# An antibody Fv against a tail assembly chaperone

The binder covers a largely helical, charge-rich surface of a tail assembly chaperone from Pseudomonadota, along with a short loop and the end of the chain. The sequence used may be just one domain of that protein.

Target sequence: MFKLDFSDTYPWPVEVALIDDKGKTKKTRFVAVFRRLNRHEVESLLDETKSGEIDDAEFCRRVVEDWKEVIDADGNPLQFSPQNLDAVIEIVPVAGCIVRSWFDSIAEGARKN

Starting Fv: VH: QVQLQQSGGGLVQPGGSMKIFCAASGFKIGNSQMDWVRQSPEKGLEWVAEILPRLMGSETYYAESVKGRFTITRDDSKSRMSLQMNSLRAEDTGIYYCSGLVKKGEYWGQGTTVTVSS VL: DIQLTQTPLSLPVSLGDQASISCRSSQSVESQWGFNKLHWYLQKPGQSPKLLIYKVSNRMSGVPDRFSGSGSGTDFTLKISSVEAEDLGVYFCSQDVSLTTFGGGTKLEIK

A model of the two together, with the target as the first chain:
């Protein structure tokens, strides 16, 4: 008997390219824990995105459940919370990076071909 | 209130070029999928091109019949979409509509006529 | 490209009649998410097209419940249970599972 069992979430890497205080591109990475949306939820999210009903911040709030490898300025782990998510996605270009990573996570062709 | 106002169009010779415009009001054009659709008696409604929202990378797609000749662009600061049409052919003649997906609706401009004739 | 074939090309009716319009696709219009991306538009004389029904059976806000859509696979139907004068015009099906295409249109007109 073969049985498949999937959790409500999955980890996915998010790459962020930031300009450091010396003007050089610094690539950094954390792990987002995304909600495992069912097909109806994915279609609804795509429709809302194409119509402008949600922006990048609201997209992130919809799909991000948790994270790993996010640290504060002192090098301590930054706990996931809705408040801390809101603070992190205000850092340009973090919200856009999360959205792009989410599209990558749900397979090729998630946007219109 | 959402409104799409079109401009441009007119008569052009085969092989010529023309640019048509679609001005958006009541929403930010970069937040919506935008399309060009043309209509002729011979072919009915024919999708021409689209541009996706910024959130989806502003990707563009074209009908095979216009690929390489037409270019869709969006100027978010001017709230305007345009279609550059090059190497025009008689079969490009028709009424060109812009359309956009805005929240709970799909909105269309009033149409502009492009006539390609010698 | 996915071709959409509408039948009939012209549909003469009396007011109050039921009308039925068919759209057949050359291949599946089902997205990778399992939804049929088949839509219906009405273009009244002198107007731009207006979306009536999206994803087979979902009415747009303000569209009367006398309009209904159905179908699966490659065969889709738009029905009008009791035709009113405001329903006259040309009906188009469209798909956007791939690059968008439209059917050839069906003119709903008075006998």
């Amino acid at each position: 008997m073969f049985k498949l069992d999937f959790s409500d979430t999955y980890p996915w890497p998010v790459e962020v390219a930031l300009i450091d205080d010396k003007g050089k591109t610094k690539k950094t990475r954390f792990v987002a824990v995304f909600r495992r949306l069912n097909r109806h939820e994915v279609e609804s999210l795509l429709d809302e995105t194409k119509s402008g009903e949600i922006d990048d911040a609201e997209f992130c709030r919809r799909v991000v459940e948790d994270w790993k490898e996010v640290i504060d300025a002192d090098g301590n782990p930054l706990q996931f919370s809705p408040q801390n998510l809101d603070a992190v996605i205000e850092i340009v270009p973090v919200a856009g990076c999360i959205v792009r990573s989410w599209f990558d996570s749900i397979a090729e062709g998630a946007r219109k071909n | 209130q959402v409104q799409l106002q079109q401009s441009g169009g007119g008569l052009v010779q085969p092989g010529g070029s023309m640019k048509i415009f679609c001005a958006a009001s009541g929403f930010k054009i970069g937040n919506s999928q935008m399309d060009w659709v043309r209509q002729s008696p011979e072919k009915g409604l024919e999708w021409v091109a689209e541009i996706l929202p910024r959130l989806m990378g502003s990707e563009t797609y074209y009908a095979e019949s216009v690929k390489g000749r037409f270019t869709i662009t969006r100027d978010d600061s001017k709230s305007r979409m345009s279609l550059q049409m090059n190497s025009l052919r008689a079969e490009d003649t028709g009424i060109y509509y812009c359309s956009g997906l805005v929240k709970k609706g799909e909105y269309w401009g009033q149409g502009t006529t492009v006539t390609v004739s010698s | 490209d996915i071709q959409l074939t509408q039948t009939p090309l012209s549909l003469p009716v009396s007011l109050g009649d039921q009308a039925s319009i068919s759209c057949r696709s050359s291949q599946s219009v089902e997205s990778q998410w399992g939804f049929n991306k088949l839509h219906w538009y009405l273009q009244k004389p002198g107007q731009s097209p207006k979306l009536l029904i999206y994803k087979v059976s979902n009415r747009m806000s303000g569209v009367p419940d006398r309009f209904s859509g159905s179908g699966s696979g490659t065969d889709f139907t738009l029905k009008i249970s009791s035709v009113e004068a405001e329903d006259l015009g040309v009906y188009f099906c469209s798909q956007d599972v791939s690059l968008t295409t439209f059917g050839g249109g069906t003119k709903l007109e008075i006998k």

HC and LC mark the antibody's heavy and light chains, each numbered sequentially rather than by an antibody scheme. All structures here are computer predictions, and all outcomes come from scoring their interfaces, not from measurement.

At the outset, the HC loops gather around target residues 49 to 56 and reach Val99 and Phe103. The LC lies along the target helix from Arg39 to Asp47 and also meets residues near the C-terminus. Each mutant is compared with the working design, the best one up to that point.

## Mutant 1: HC L101N

HC Leu101, in CDR-H3, rests against target Lys50 and Ser51. Replacing it with asparagine is predicted to diminish binding, and the starting Fv remains the working design.

Asn101 only grazes those two residues. Lysine is charged at its tip but has a long hydrocarbon stem, which a leucine probably covers better than a small polar amide can.

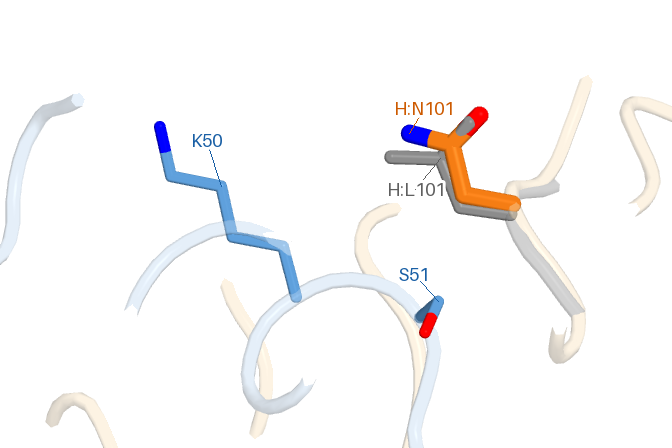
HC L101N beside target Lys50 and Ser51, with the old side chain in gray, the new one in orange and target residues in blue. Each close-up shows one of several predicted models, with close polar atoms joined by dashes; the text counts only contacts that most of the models share.

## Mutant 2: LC D96K

LC Asp96, in CDR-L3, has no consistent contact with the target. The charge-reversed mutant scores above the working design, so D96K is carried forward.

Lys96 has no consistent contact either, but LC Lys37 gains a salt bridge to target Glu43. The effect may be indirect, through local charge or loop shape; the contacts at position 96 do not explain it.

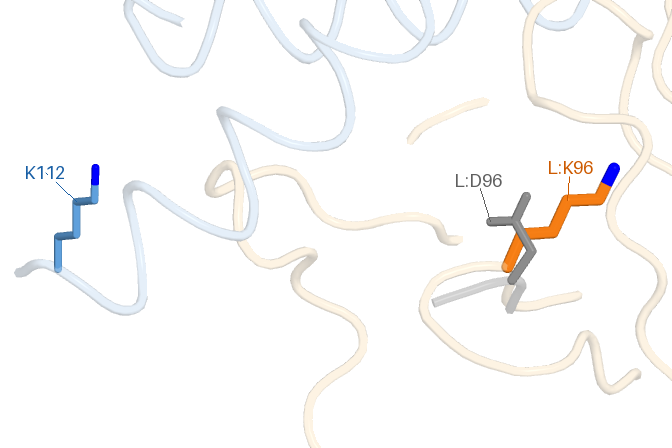
LC D96K, shown with target Lys112.

## Mutant 3: HC Q33Y

HC Gln33, in CDR-H1, forms a backbone-to-backbone hydrogen bond with target Lys50. Tyrosine here is predicted to be strongly deleterious and is dropped.

The mutant cannot be placed on the target with confidence, so its contacts are unknown. A backbone bond needs no particular side chain, but it does need the chains close together, and a bulky ring may prevent that approach.

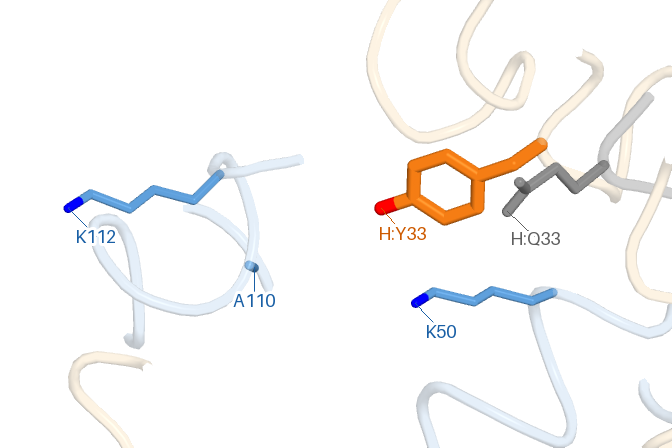
HC Q33Y, shown with target Lys50, Ala110 and Lys112.

## Mutant 4: LC F35N

LC Phe35, in CDR-L1, lies against target His40 and Glu43. The replacement is predicted to be neutral, and phenylalanine stays.

Asn35 gives up His40 but still touches Glu43 and hydrogen-bonds to it. LC Trp33 also picks up contact with that glutamate, while LC Lys37 loses its salt bridge and LC Lys55 its packing there. These gains and losses around one acidic residue seem to cancel.

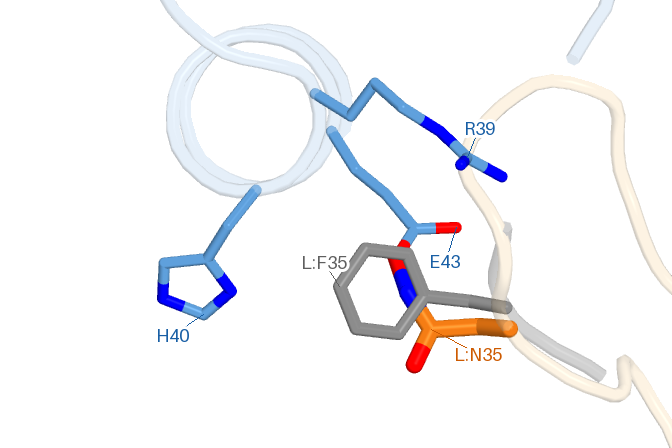
LC F35N, shown with target Arg39, His40 and Glu43.

## Mutant 5: HC G57F

HC Gly57, in CDR-H2, has no side chain and no lasting contact with the target. Phenylalanine is predicted to boost binding, and G57F joins D96K in the working design.

The ring settles against target Val99, Arg100 and Arg111. Valine and the stems of arginines are good partners for an aromatic side chain, so the likely benefit is newly buried surface. The gain comes even though LC Lys37 loses its salt bridge to target Glu43.

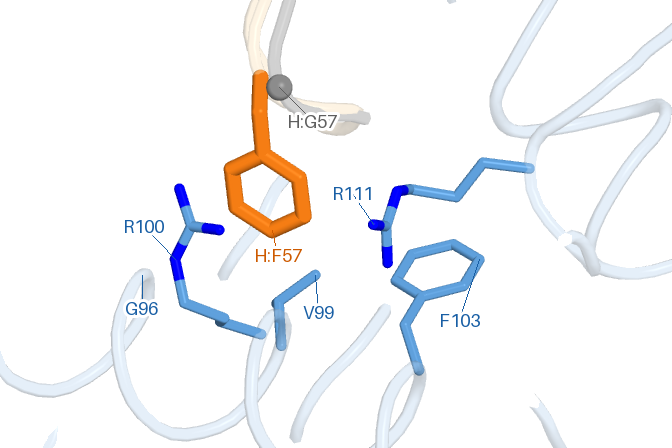
HC G57F, shown with target residues including Val99, Arg100 and Arg111.

## Mutant 6: HC F57N

The same position now changes from phenylalanine, with its contacts to target Val99, Arg100 and Arg111, to asparagine. This mutant is inferior by the score, so Phe57 is retained.

Like glycine, Asn57 finds no regular partner on the target, and the return of the bridge from LC Lys37 to target Glu43 does not compensate. Together, the three residues suggest that this position rewards a side chain large and nonpolar enough to cover the patch.

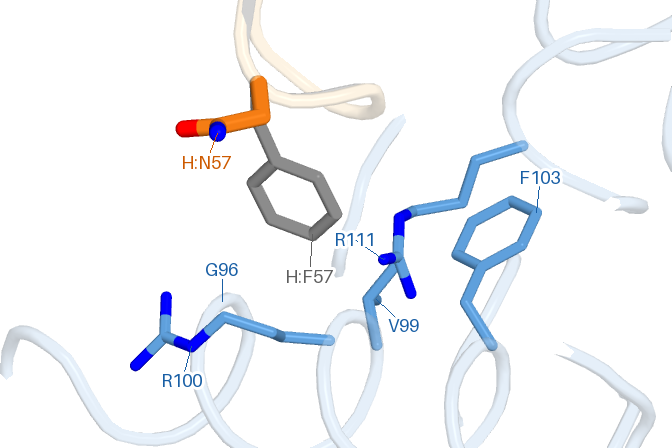
HC F57N, shown with target residues including Val99, Arg100 and Arg111.

## Mutant 7: HC S32Q

HC Ser32, in CDR-H1, only brushes target Lys50 and Ser51. With glutamine, the design scores below the working design, and the replacement is discarded.

Gln32 does pack against Ser51, so the contacts offer no clear reason for the decline. One possibility is that its amide becomes partly buried without gaining a hydrogen bond to the target.

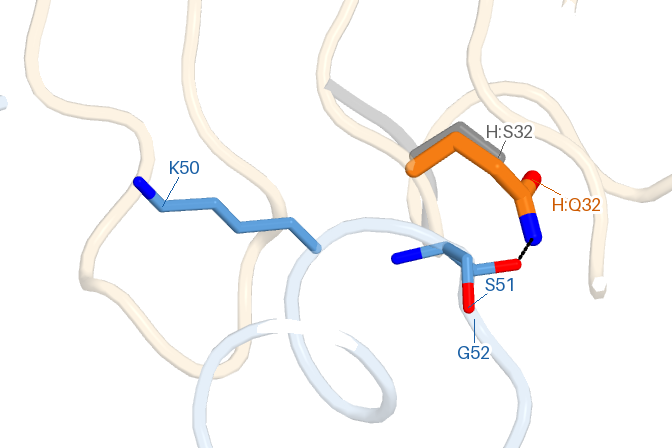
HC S32Q, shown with target Lys50, Ser51 and Gly52.

## Mutant 8: LC S98N

LC Ser98, in CDR-L3, is in marginal contact with the target's last residue, Asn113. Asparagine scores about level with serine and is not adopted.

Asn98 has no persistent target contact, while LC Trp33 gains one with target Ala110. Exchanging small polar residues at the rim of the interface probably changes little.

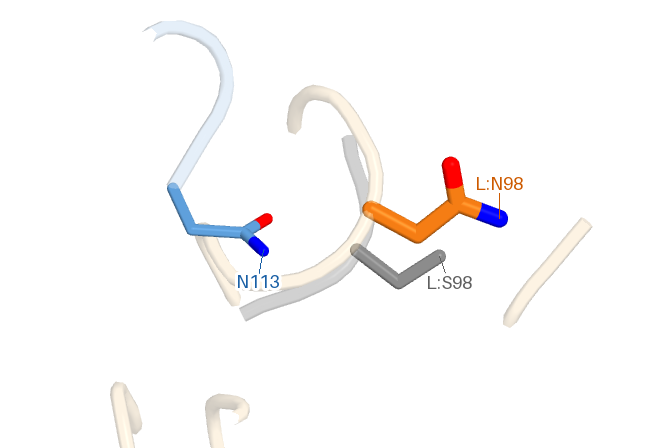
LC S98N, shown with target Asn113.

## Mutant 9: HC E59W

HC Glu59, in CDR-H2, lies against target Arg111 and forms a salt bridge with it. The tryptophan mutant scores far below the working design and is set aside.

Trp59 makes no stable target contact, and HC Phe57 loses Arg111 too. New contacts from LC Trp33 and Lys37 to target Glu43 do not offset this. The lost charge pair may contribute, as may the difficulty of accommodating a large ring that finds nothing on the target to cover.

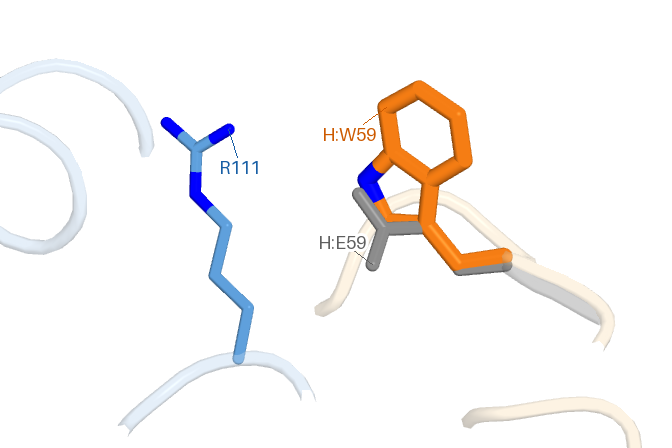
HC E59W, shown with target Arg111.

## Mutant 10: LC W33L

LC Trp33, in CDR-L1, sits on a nonpolar patch formed by target Val42, Leu46 and Ile106. Leucine is superior by the score, and W33L enters the working design alongside D96K and G57F.

Leu33 touches target Val42, Glu43 and Ala110. LC Lys37 regains its salt bridge to Glu43 and no longer sits close to the like charge of target Lys50. The smaller side chain may let CDR-L1 settle into a better electrostatic arrangement.

Meanwhile, HC Phe57 loses its contact with target Arg111, and HC Glu59 its salt bridge. That bridge therefore looks dispensable, and its loss alone is unlikely to explain the large drop with E59W.

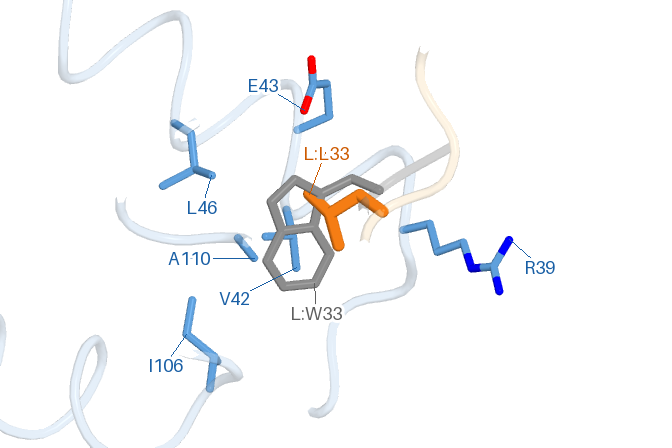
LC W33L, shown with target residues including Val42, Glu43, Leu46, Ile106 and Ala110.

## Mutant 11: HC M56I

HC Met56, in CDR-H2, nestles against target Thr49, Lys50 and Phe103. Isoleucine is predicted to be deleterious, so methionine remains.

Ile56 keeps Thr49 and adds Arg111 but loses Lys50 and Phe103. HC Phe57 and Glu59 also recover their contacts with Arg111, without rescuing the mutant. Methionine's long, flexible chain probably reaches across this site in a way that shorter, beta-branched isoleucine cannot.

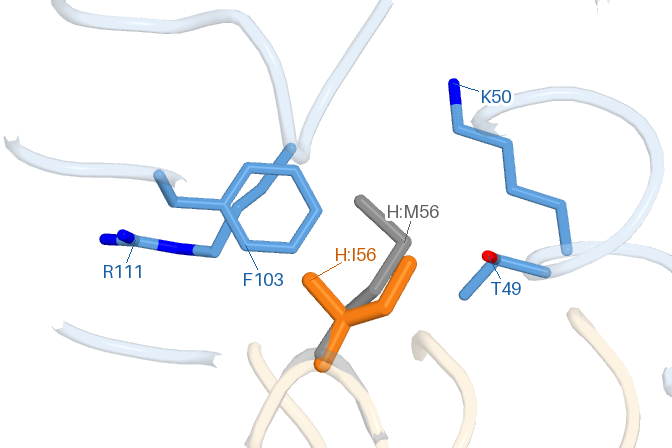
HC M56I, shown with target Thr49, Lys50, Phe103 and Arg111.

## Mutant 12: HC V102H

HC Val102, in CDR-H3, just skims target Ser51. Histidine is predicted to be neutral, leaving the working design unchanged.

His102 is equally distant in its dealings with Ser51, making only a faint contact. Unlike neighboring HC Leu101, this side chain appears to contribute little to the interface.

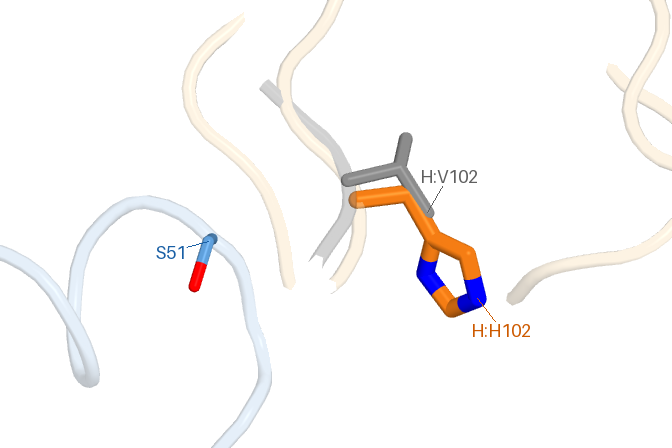
HC V102H, shown with target Ser51.

## Mutant 13: HC P53D

HC Pro53, in CDR-H2, presses against target Lys50. Aspartate is predicted to diminish binding sharply and is not kept.

An acid beside a lysine might look attractive, but Asp53 forms no salt bridge and hardly reaches target Thr49 or Lys50. HC Met56 loses Thr49 and HC Phe57 loses target Val99, which a new bridge from HC Glu50 to target Lys112 fails to repay. Proline probably both packs and holds the loop in shape for its neighbors.

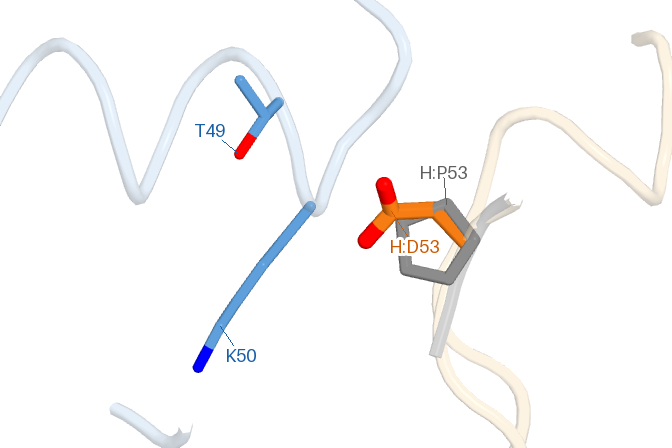
HC P53D, shown with target Thr49 and Lys50.

## Mutant 14: LC Q32F

LC Gln32, in CDR-L1, touches target Gly109 and hydrogen-bonds to its backbone. The score barely distinguishes phenylalanine from glutamine, which stays in place.

Phe32 leans on target Ala110 instead. Trading a hydrogen bond for a modest nonpolar contact appears to be an even exchange.

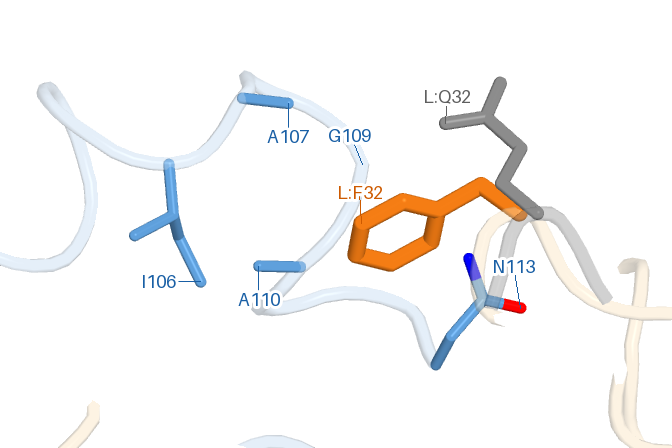
LC Q32F, shown with target residues including Gly109 and Ala110.

## Mutant 15: HC S32R

HC Ser32, still in light contact with target Lys50 and Ser51, now becomes arginine. The replacement is predicted to be neutral and is not carried forward.

Arg32 packs against target Ser51 and Gly52 and hydrogen-bonds to the Ser51 backbone. However, HC Lys103 loses its hydrogen bonds to Ser51, and HC Pro53 shifts from target Lys50 to Thr49. Arginine seems to displace interactions rather than add to them. Neither it nor glutamine turns extra contact here into a gain.

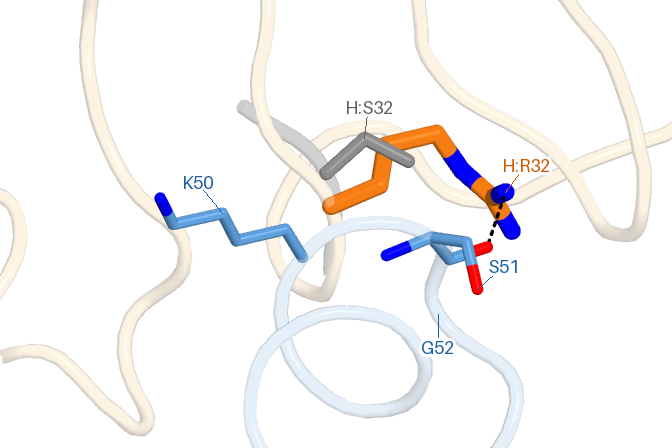
HC S32R, shown with target Lys50, Ser51 and Gly52.

## The final design

The best design overall combines LC D96K + HC G57F + LC W33L. It scores far above the starting Fv, and its interface is predicted with confidence.

Final Fv: VH: QVQLQQSGGGLVQPGGSMKIFCAASGFKIGNSQMDWVRQSPEKGLEWVAEILPRLMFSETYYAESVKGRFTITRDDSKSRMSLQMNSLRAEDTGIYYCSGLVKKGEYWGQGTTVTVSS VL: DIQLTQTPLSLPVSLGDQASISCRSSQSVESQLGFNKLHWYLQKPGQSPKLLIYKVSNRMSGVPDRFSGSGSGTDFTLKISSVEAEDLGVYFCSQKVSLTTFGGGTKLEIK

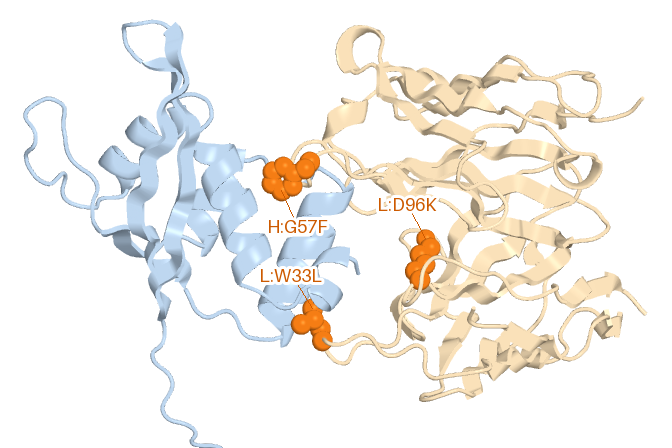
The final complex, with the target in pale blue, the binder in pale orange and the side chains that differ from the start as orange spheres.

## What this target wants from a binder

The predictions favor a close fit around target Thr49 to Glu53. HC Asn31, Gln33 and Lys103 make backbone hydrogen bonds there, and HC Lys104 pairs with Glu53. Target Lys50 is best served by nonpolar packing from proline at HC 53, flexible methionine at HC 56 and leucine at HC 101. Nearby, HC Leu55 and an aromatic ring at HC 57 cover target Val99, with the ring extending to Arg100.

On the LC side, the models prefer leucine to tryptophan at position 33, against target Val42, Glu43 and Ala110. LC Lys37 and Lys55 complement the acidic face formed by target Glu43 and Asp47, although the Lys37 bridge does not track the score by itself. Lysine is favored over aspartate at LC 96, apparently indirectly. LC 32, 35 and 98 and HC 102 tolerate the replacements tried, without benefit.

The predictions argue against bulky aromatics at HC 33 and 59, small polar or acidic residues at HC 53, 57 and 101, isoleucine at HC 56 and glutamine at HC 32. They also advise against pursuing a salt bridge to target Arg111 at the expense of packing on Lys50 and Phe103.